Designing a nanobody against a phage gp6-like head-tail connector protein

The target, a phage gp6-like head-tail connector protein or one domain of it: MEIEESSLAEKLKAHLHFEEGMDDSLLELYIKNAEKYVKKATGKQAEYLVIMVAGIMFEYRVSEKELGEALEAMTPFFVQEAFVDEETNEQP

The starting nanobody: QVKLEESGGGLVQAGRSLRLSCAASEHIDSLNAIGWFRQAPGKERESVAVILPGIGMISYADSVKGRFTISRDNAKKTLYLQMNSLKPEDTAVYYCAARRSDPGSRRSWGQGTQVTVSS

Modelled complex:
């Protein structure tokens, strides 16, 4: 049985509720920028944070002030992720 | 890996102030994250105030906004928590916590300092 995984671009489209025919030509750019930002914020690239940040960057792309405020509001989520340890690979 | 040592706790009356210090083994601005957590008797440990140096952001718990201020002296490798207008509900063991930027790094905790706020 094969398990199909959605790409980050497909997940971002779902997050933003993209409809058929909407222009999606720059989504990869927003994903890459979000990955960089989340990496700087938390030291990691947790998928759900990348999707949320990419969505914010897309939604507020025309307003530096609103973009800044939305990213600032994300700070508690970055704090939570930054202090989560990676799972330990325990050996018997 | 990051060594952390808290100081400045004690017994104070409600409405007064305390300042906590956390001595770190590394410069504050080289860390991925550093901040204050607290654990009250019978409660789970909760975030109080955190600095994310990589994006220059600070987060406060809603219960302390406007009363507590996190700050740092990077040259002295010291993190501070100024706690004003203290309430009995602020009674807890306060912990300094940090995480390095290195891949695979784990968070580090200090041993904690007791803050007790009396009515």
């Amino acid at each position: 049985m094969e398990i199909e995984e959605s790409s980050l671009a497909e997940k971002l489209k779902a997050h933003l509720h993209f409809e058929e025919g909407m222009d999606d030509s720059l989504l990869e750019l927003y994903i890459k920028n979000a990955e960089k930002y989340v990496k700087k914020a938390t030291g990691k690239q947790a998928e759900y944070l990348v999707i949320m940040v990419a969505g914010i960057m897309f939604e507020y792309r025309v307003s530096e002030k609103e973009l800044g405020e939305a990213l600032e509001a994300m700070t508690p989520f970055f704090v939570q992720e930054a202090f989560v340890d990676e799972e330990t690979n325990e050996q018997p | 890996q990051v060594k952390l040592e808290e100081s400045g706790g004690g017994l104070v009356q409600a409405g007064r102030s305390l300042r906590l210090s956390c001595a770190a083994s590394e410069h504050i601005d080289s860390l991925n994250a550093i901040g204050w957590f607290r654990q009250a008797p019978g409660k789970e440990r909760e975030s109080v105030a955190v600095i994310l140096p990589g994006i220059g952001m600070i987060s406060y718990a809603d219960s302390v906004k406007g009363r507590f201020t996190i700050s740092r002296d990077n040259a002295k490798k010291t993190l501070y928590l100024q706690m004003n207008s203290l309430k009995p509900e602020d009674t807890a063991v306060y912990y300094c916590a940090a995480r390095r930027s290195d891949p695979g790094s784990r968070r580090s905790w200090g041993q904690g300092t007791q803050v007790t706020v009396s009515s």

The site includes a helix end and loop around target Tyr37 to Lys44, a helical stretch bearing hydrophobic Phe78, Val79, Ala82 and Phe83, and an acidic loop containing Asp85, Glu86 and Glu87. Numbering runs sequentially along each chain, not by an antibody scheme. All structures and outcomes here are computed predictions, unverified by experiment. Each design mutates the incumbent, the best nanobody so far.

Q: Binder Ser59 grazes target Thr75, Pro76 and Val79, while binder Arg106 rests on target Asp85 and hydrogen-bonds to Thr88. Is the S59N, R106D design predicted to bind worse than the starting nanobody?

A: No, they are comparable, and the incumbent stays. Asn59 meets the same residues more closely, but Asp106 sits near the like charge of target Glu87. A gain and a loss may cancel.

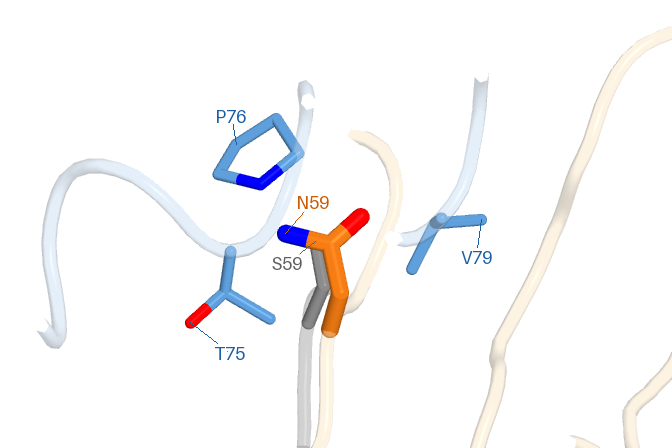
S59N beside target Thr75, Pro76 and Val79, with the old side chain gray, the new one orange and target residues blue. Throughout, dashed lines are the polar contacts of just the one model drawn; the discussion ignores those that don't recur across predictions.

Q: Binder Ala33 touches target Phe83, and binder Met57 touches target Glu72. In CDR3, Arg99 bonds to the backbone of target Ala82, and Arg106 meets target Asp85 and Thr88. Is complex formation favoured or disfavoured by A33E, M57N, R99E and R106K?

A: Strongly disfavoured in the prediction, with no reliable placement of the nanobody. Adding acids near a phenyl ring and an acidic loop may be costly.

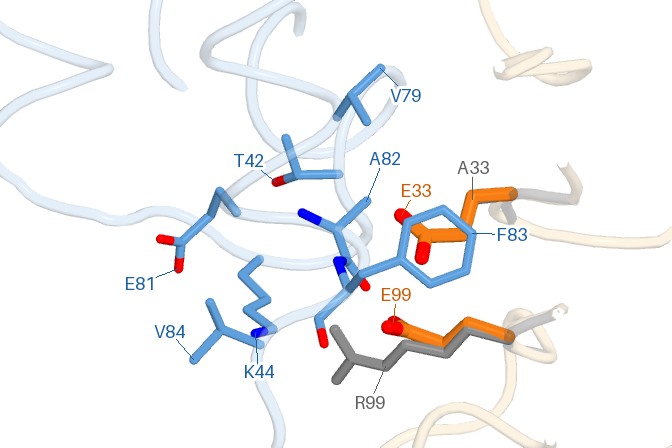
R99E and A33E overlaid on the earlier pose, near target Lys44, Ala82 and Phe83.

Q: Binder Asn32 touches target Thr42, and binder Val50 lies against target Val79 and Phe83. Binder Ile34 and Ser59 only skim that hydrophobic helix. Is binding gained or reduced with N32F, I34S, V50I and S59T?

A: Predicted binding is greatly reduced, and the docking is uncertain. Position 34 usually faces a nanobody's core, so serine might unsettle CDR1, though the other mutations could contribute.

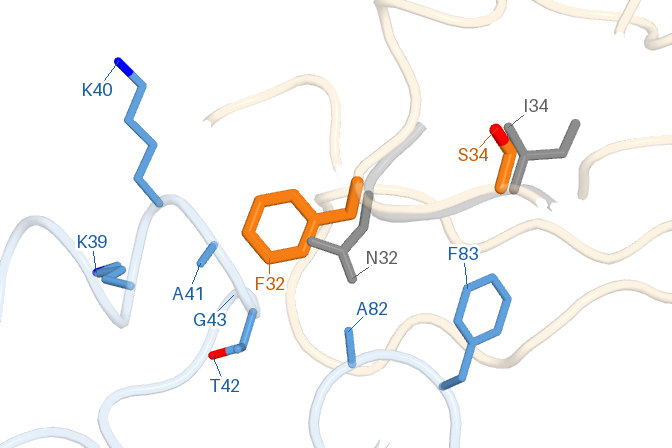
N32F and I34S with target Lys40, Thr42 and Phe83.

Q: Binder Leu52 contacts target Phe78 and Val79, while binder Ile55 nestles among target Tyr37, Lys40, Ala41 and Phe78. What do L52I and I55V mean for target engagement?

A: Engagement is predicted to weaken, and no convincing complex emerges. Both mutations keep hydrophobic character, which suggests that reach and branching matter here.

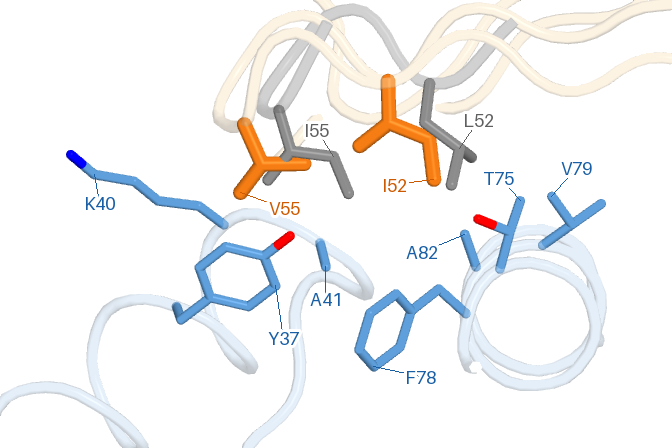
I55V and L52I with target Tyr37, Ala41, Phe78 and Val79.

Q: Binder Gly54 brushes target Lys40. Binder Val50 and Ser59 face the hydrophobic helix, and binder Arg106 the acidic loop. Is the V50L, G54N, S59D, R106D design expected to bind worse than the incumbent?

A: Yes, far worse, with no dependable contacts to explain it. R106D is tolerated alongside S59N, so suspicion falls on the other mutations or the combination.

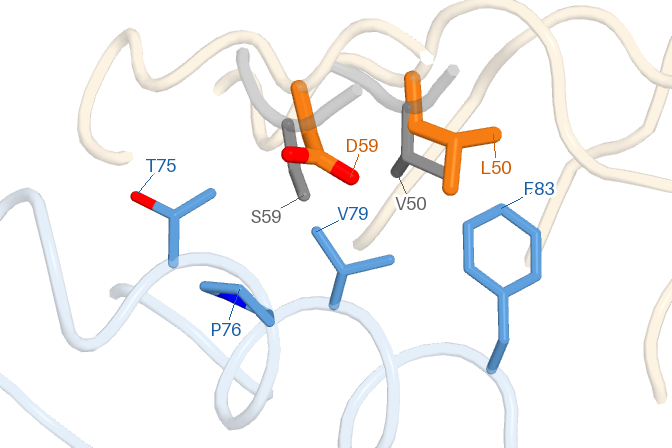
V50L and S59D with target Thr75, Pro76, Val79 and Phe83.

Q: Binder Ala33 sits on target Phe83, and binder Ile55 in the patch around target Tyr37 and Phe78. Do A33R and I55Q favour or disfavour complex formation?

A: They are predicted to disfavour it heavily, leaving the binding orientation unresolved. Both put polar groups against largely nonpolar surfaces, where shedding water probably goes unrewarded.

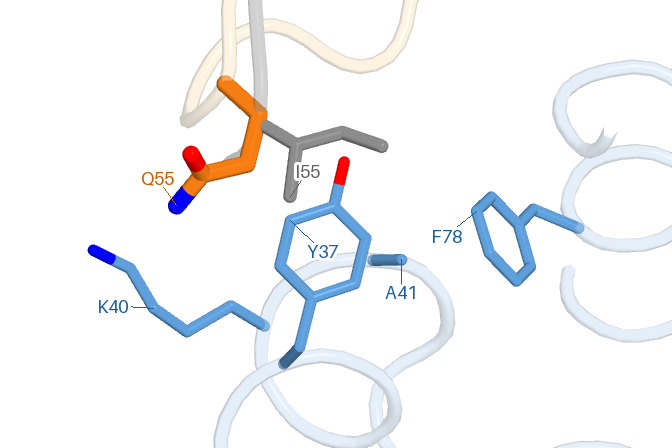
I55Q overlaid on the earlier pose, among target Tyr37, Lys40, Ala41 and Phe78.

Q: Binder Gly104 grazes target Glu86. Binder Arg107 lies on target Phe83, bonds to its backbone, and holds target Asp85 by a salt bridge and a backbone hydrogen bond. Is binding gained or reduced with G104I and R107Q?

A: Neither; predicted binding is about unchanged, and the incumbent stays. Ile104 finds no lasting partner. Gln107 keeps the Phe83 contacts but releases Asp85, suggesting that this salt bridge is dispensable.

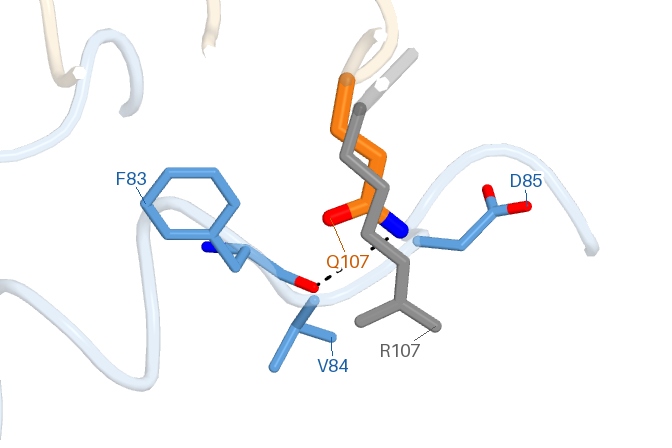
R107Q beside target Phe83, Val84 and Asp85.

Q: Binder Ala33 offers a methyl group to target Phe83, and binder Arg106 reaches target Asp85 and Thr88. What follows for engagement from A33M and R106N?

A: Much weaker predicted engagement, without a trustworthy pose. Methionine may be too long for the space, although losing the arginine could also matter.

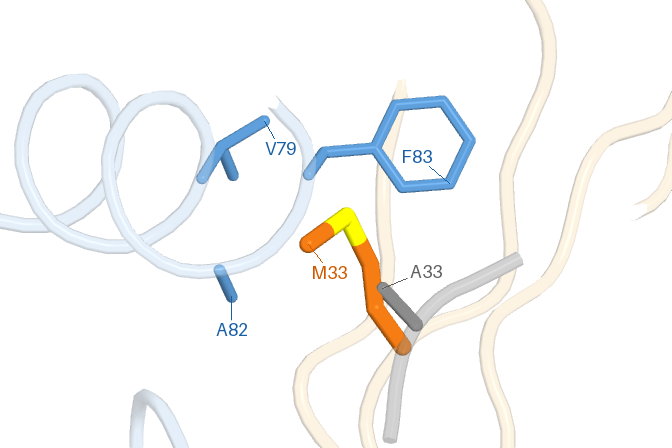
A33M beside target Val79, Ala82 and Phe83.

Q: Binder Ala33 contacts only target Phe83, and binder Met57 leans on target Glu72. Is the A33V, M57R design predicted to bind worse than the incumbent?

A: No, better, and it becomes the incumbent. Val33 covers target Ala82 as well as Phe83. Arg57 forms a salt bridge with target Glu72 and a hydrogen bond to Tyr37. A compact hydrophobe and a complementary charge both plausibly help, but their shares cannot be separated.

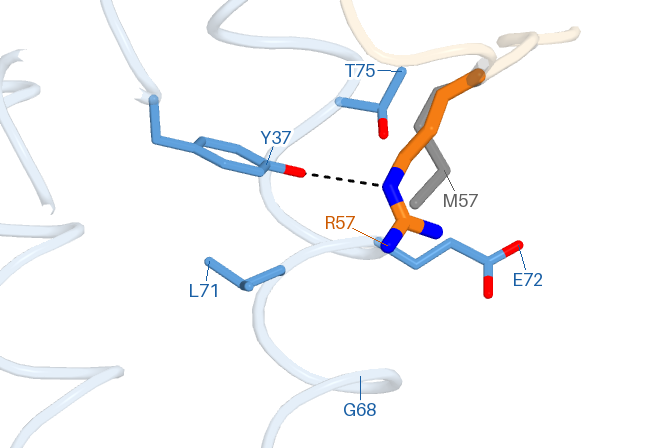
M57R with target Tyr37, Glu72 and Thr75.

Q: Binder Ser59 skims target Thr75, Pro76 and Val79. Binder Arg107 now touches target Phe83 and makes a backbone hydrogen bond to Asp85. Is complex formation favoured or disfavoured by S59E and R107P?

A: Favoured, by prediction, and both mutations are carried forward. Glu59 settles against target Thr75 and Pro76, and Pro107 retains target Phe83. Binder Asn32 shifts its hydrogen bonds to the backbone of target Lys39 and Lys40. Proline may stiffen CDR3 usefully, while glutamate adds reach.

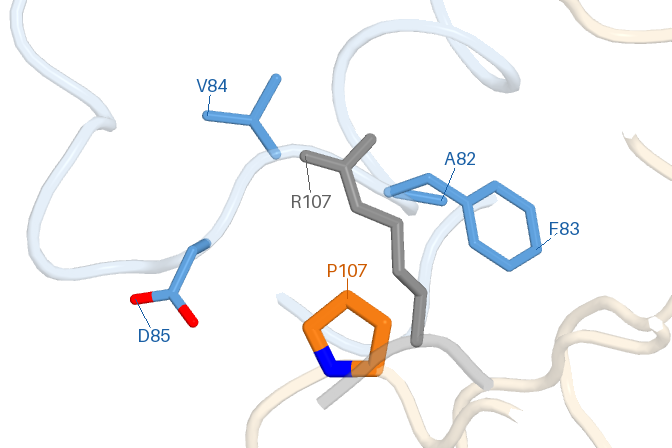
R107P with target Ala82, Phe83, Val84 and Asp85.

Q: Binder Arg99 contacts target Lys44, despite their like charges, and both touches and hydrogen-bonds to target Ala82. Binder Pro107 rests on target Phe83. Is binding gained or reduced with R99N and P107E?

A: Modelled binding is sharply reduced. Asn99 keeps the hydrogen bond but loses the packing. Glu107 still touches Phe83 but brings negative charge near target Asp85. Lost surface and repulsion are both likely costs.

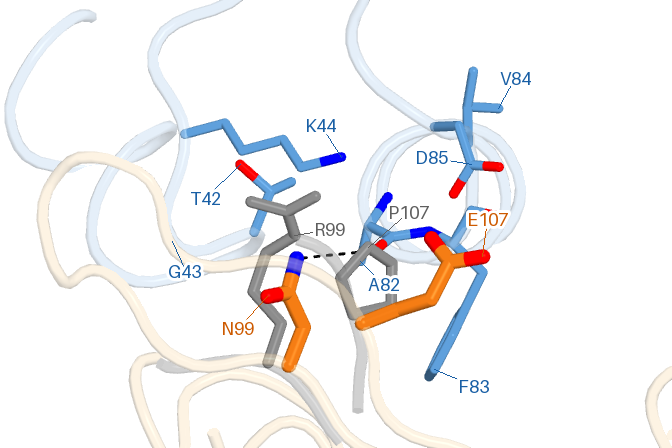
R99N and P107E with target Lys44, Ala82, Phe83 and Asp85.

Q: Binder Gly54 hardly reaches target Lys40, while binder Pro107 lies on target Phe83. How should G54Q and P107M affect engagement?

A: It is predicted to be far weaker. Gln54 meets Lys40, and Met107 keeps Phe83 while adding a backbone bond to target Asp85, so these contacts do not explain the drop. Glycine and proline may matter through the loop shapes they allow.

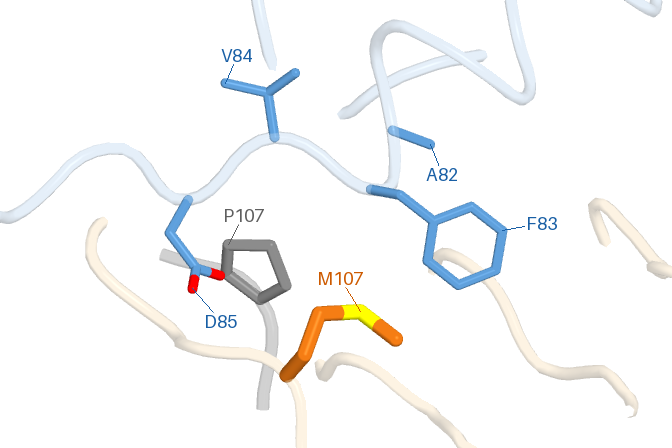
P107M with target Ala82, Phe83, Val84 and Asp85.

Q: Binder Asn32 bonds to the backbone of target Lys39 and Lys40 and touches Gly43. Binder Val50 contacts target Val79, binder Arg100 grazes target Gly43, and binder Asp102 has no steady partner. Is the N32Q, V50H, R100G, D102G design expected to bind worse than the incumbent?

A: No, better, and it takes over. Gln32 keeps the Lys40 bond and adds packing against target Thr42, while His50 spans target Val79 and Phe83. Neither glycine holds the target, and binder Arg57 loses its salt bridge. Broader packing or a relaxed CDR3 could account for the gain.

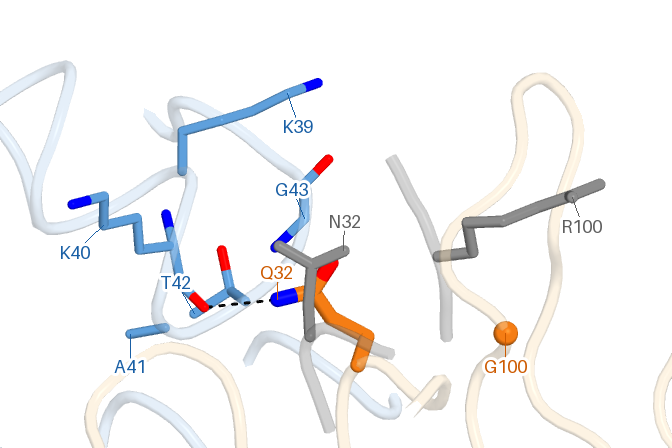
N32Q and R100G beside target Lys39 through Gly43.

Q: Binder Arg57 lies against target Glu72, and binder Ala98 brushes target Phe83. Do R57K and A98E favour or disfavour complex formation?

A: They strongly disfavour it in the prediction, even though Lys57 forms a salt bridge with Glu72. Glu98 gains no contact, and binder Gln32 and Arg99 lose hydrogen bonds to the target backbone. The glutamate may disturb the neighbouring loops.

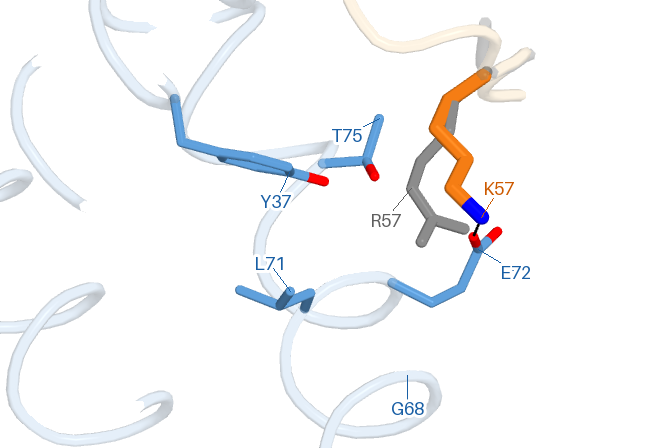
R57K with target Tyr37, Glu72 and Thr75.

Q: Binder Arg106 now forms salt bridges with target Asp85 and Glu87, and binder Pro107 lies along target Phe83, Val84 and Asp85. Is binding gained or reduced with R106Q and P107S?

A: Predicted binding is reduced. Gln106 merely touches Asp85, while Ser107 hydrogen-bonds to it but leaves Val84. The new bonds apparently cannot replace the charge pairing and proline's fit.

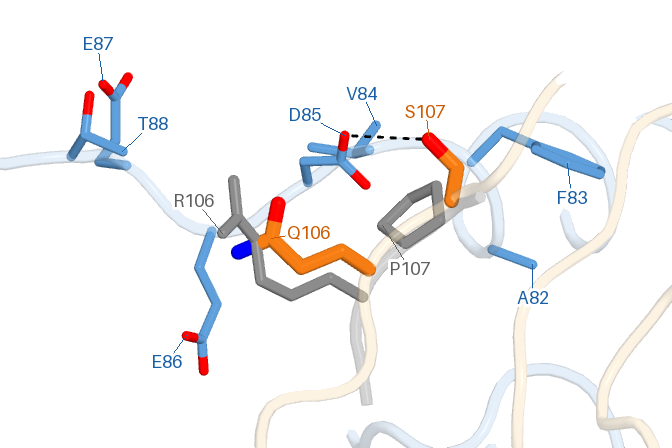
P107S and R106Q with target Phe83, Val84, Asp85 and Glu87.

Q: Binder Gln32 bonds to the backbone of target Lys40 and touches Thr42 and Gly43. Binder Pro107 covers target Phe83 through Asp85. What is the consequence of Q32F and P107T for engagement?

A: Weaker engagement is predicted. Phe32 keeps the packing, but its ring cannot supply the hydrogen bond. Thr107 bonds to target Phe83 and Asp85 yet loses Val84. Either loss may contribute.

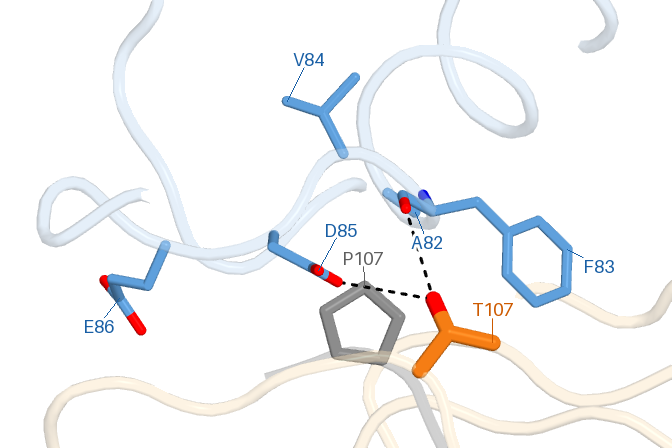
P107T with target Phe83, Val84 and Asp85.

Q: Binder His50 spans target Val79 and Phe83, and binder Arg57 meets target Glu72. Is the H50V, R57I design predicted to bind worse than the incumbent?

A: Yes, far worse. Val50 retains both partners, but Ile57 trades Glu72 for target Thr75, and binder Phe37 loses target Pro92. Removing positive charge beside Glu72 is a plausible cost, though the smaller residue at 50 may share responsibility.

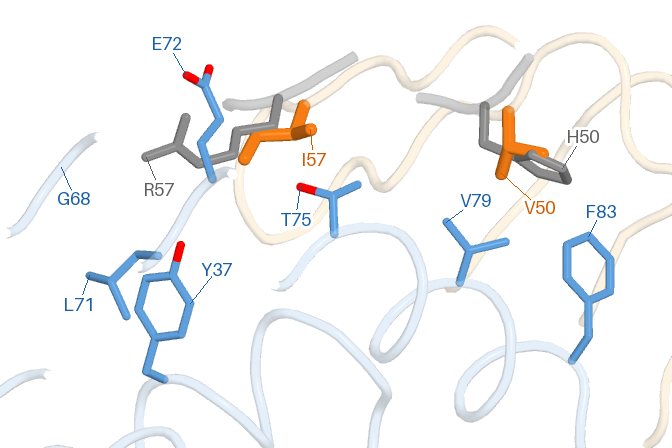
R57I and H50V with target Glu72, Thr75, Val79 and Phe83.

Q: Binder Val33 and His50 flank target Phe83, binder Ile55 sits by target Tyr37 and Phe78, and binder Glu59 touches target Thr75 and Pro76. Is complex formation favoured or disfavoured by V33I, H50V, I55L and E59S?

A: Disfavoured, as computed. Ile33 adds target Val79 and Leu55 keeps the same partners, but Val50 loses target Phe83 and Ser59 only grazes target Thr75. Thinner coverage of this helix may be responsible.

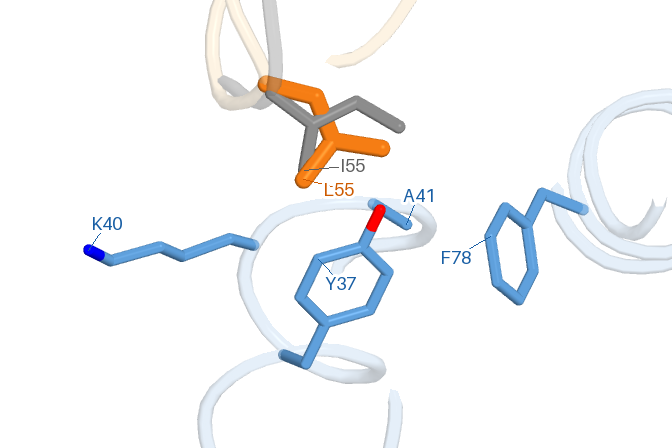
I55L among target Tyr37, Lys40, Ala41 and Phe78.

The best design overall carries N32Q, A33V, V50H, M57R, S59E, R100G, D102G and R107P. It is predicted to bind far better than the start, with moderate confidence in its interface.

Its sequence: QVKLEESGGGLVQAGRSLRLSCAASEHIDSLQVIGWFRQAPGKERESVAHILPGIGRIEYADSVKGRFTISRDNAKKTLYLQMNSLKPEDTAVYYCAARGSGPGSRPSWGQGTQVTVSS

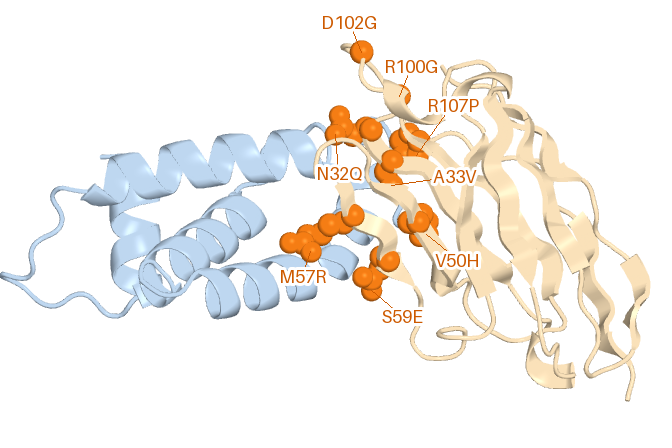
The final complex, with the target pale blue, the binder pale orange and side chains that differ from the start as orange spheres.

The predictions favour a binder that surrounds target Phe83, here with binder Val33, Phe37, His50, Ala97 and Pro107. In CDR2, they favour keeping hydrophobic Leu52 against target Val79 and Ile55 by target Tyr37 and Phe78, with glycine at binder position 54. Around this core, the preferred binder has an amide at 32 for the target backbone, arginine at 57 beside target Glu72, glutamate at 59 to reach target Thr75 and Pro76, and arginines at 99 and 106 facing the acidic loop.

Designs fare worse with long or charged side chains at binder position 33, replacements for Ile55 or Pro107, or glutamate at 98 or 99. Because every design changes several residues at once, these preferences are inferred from combinations.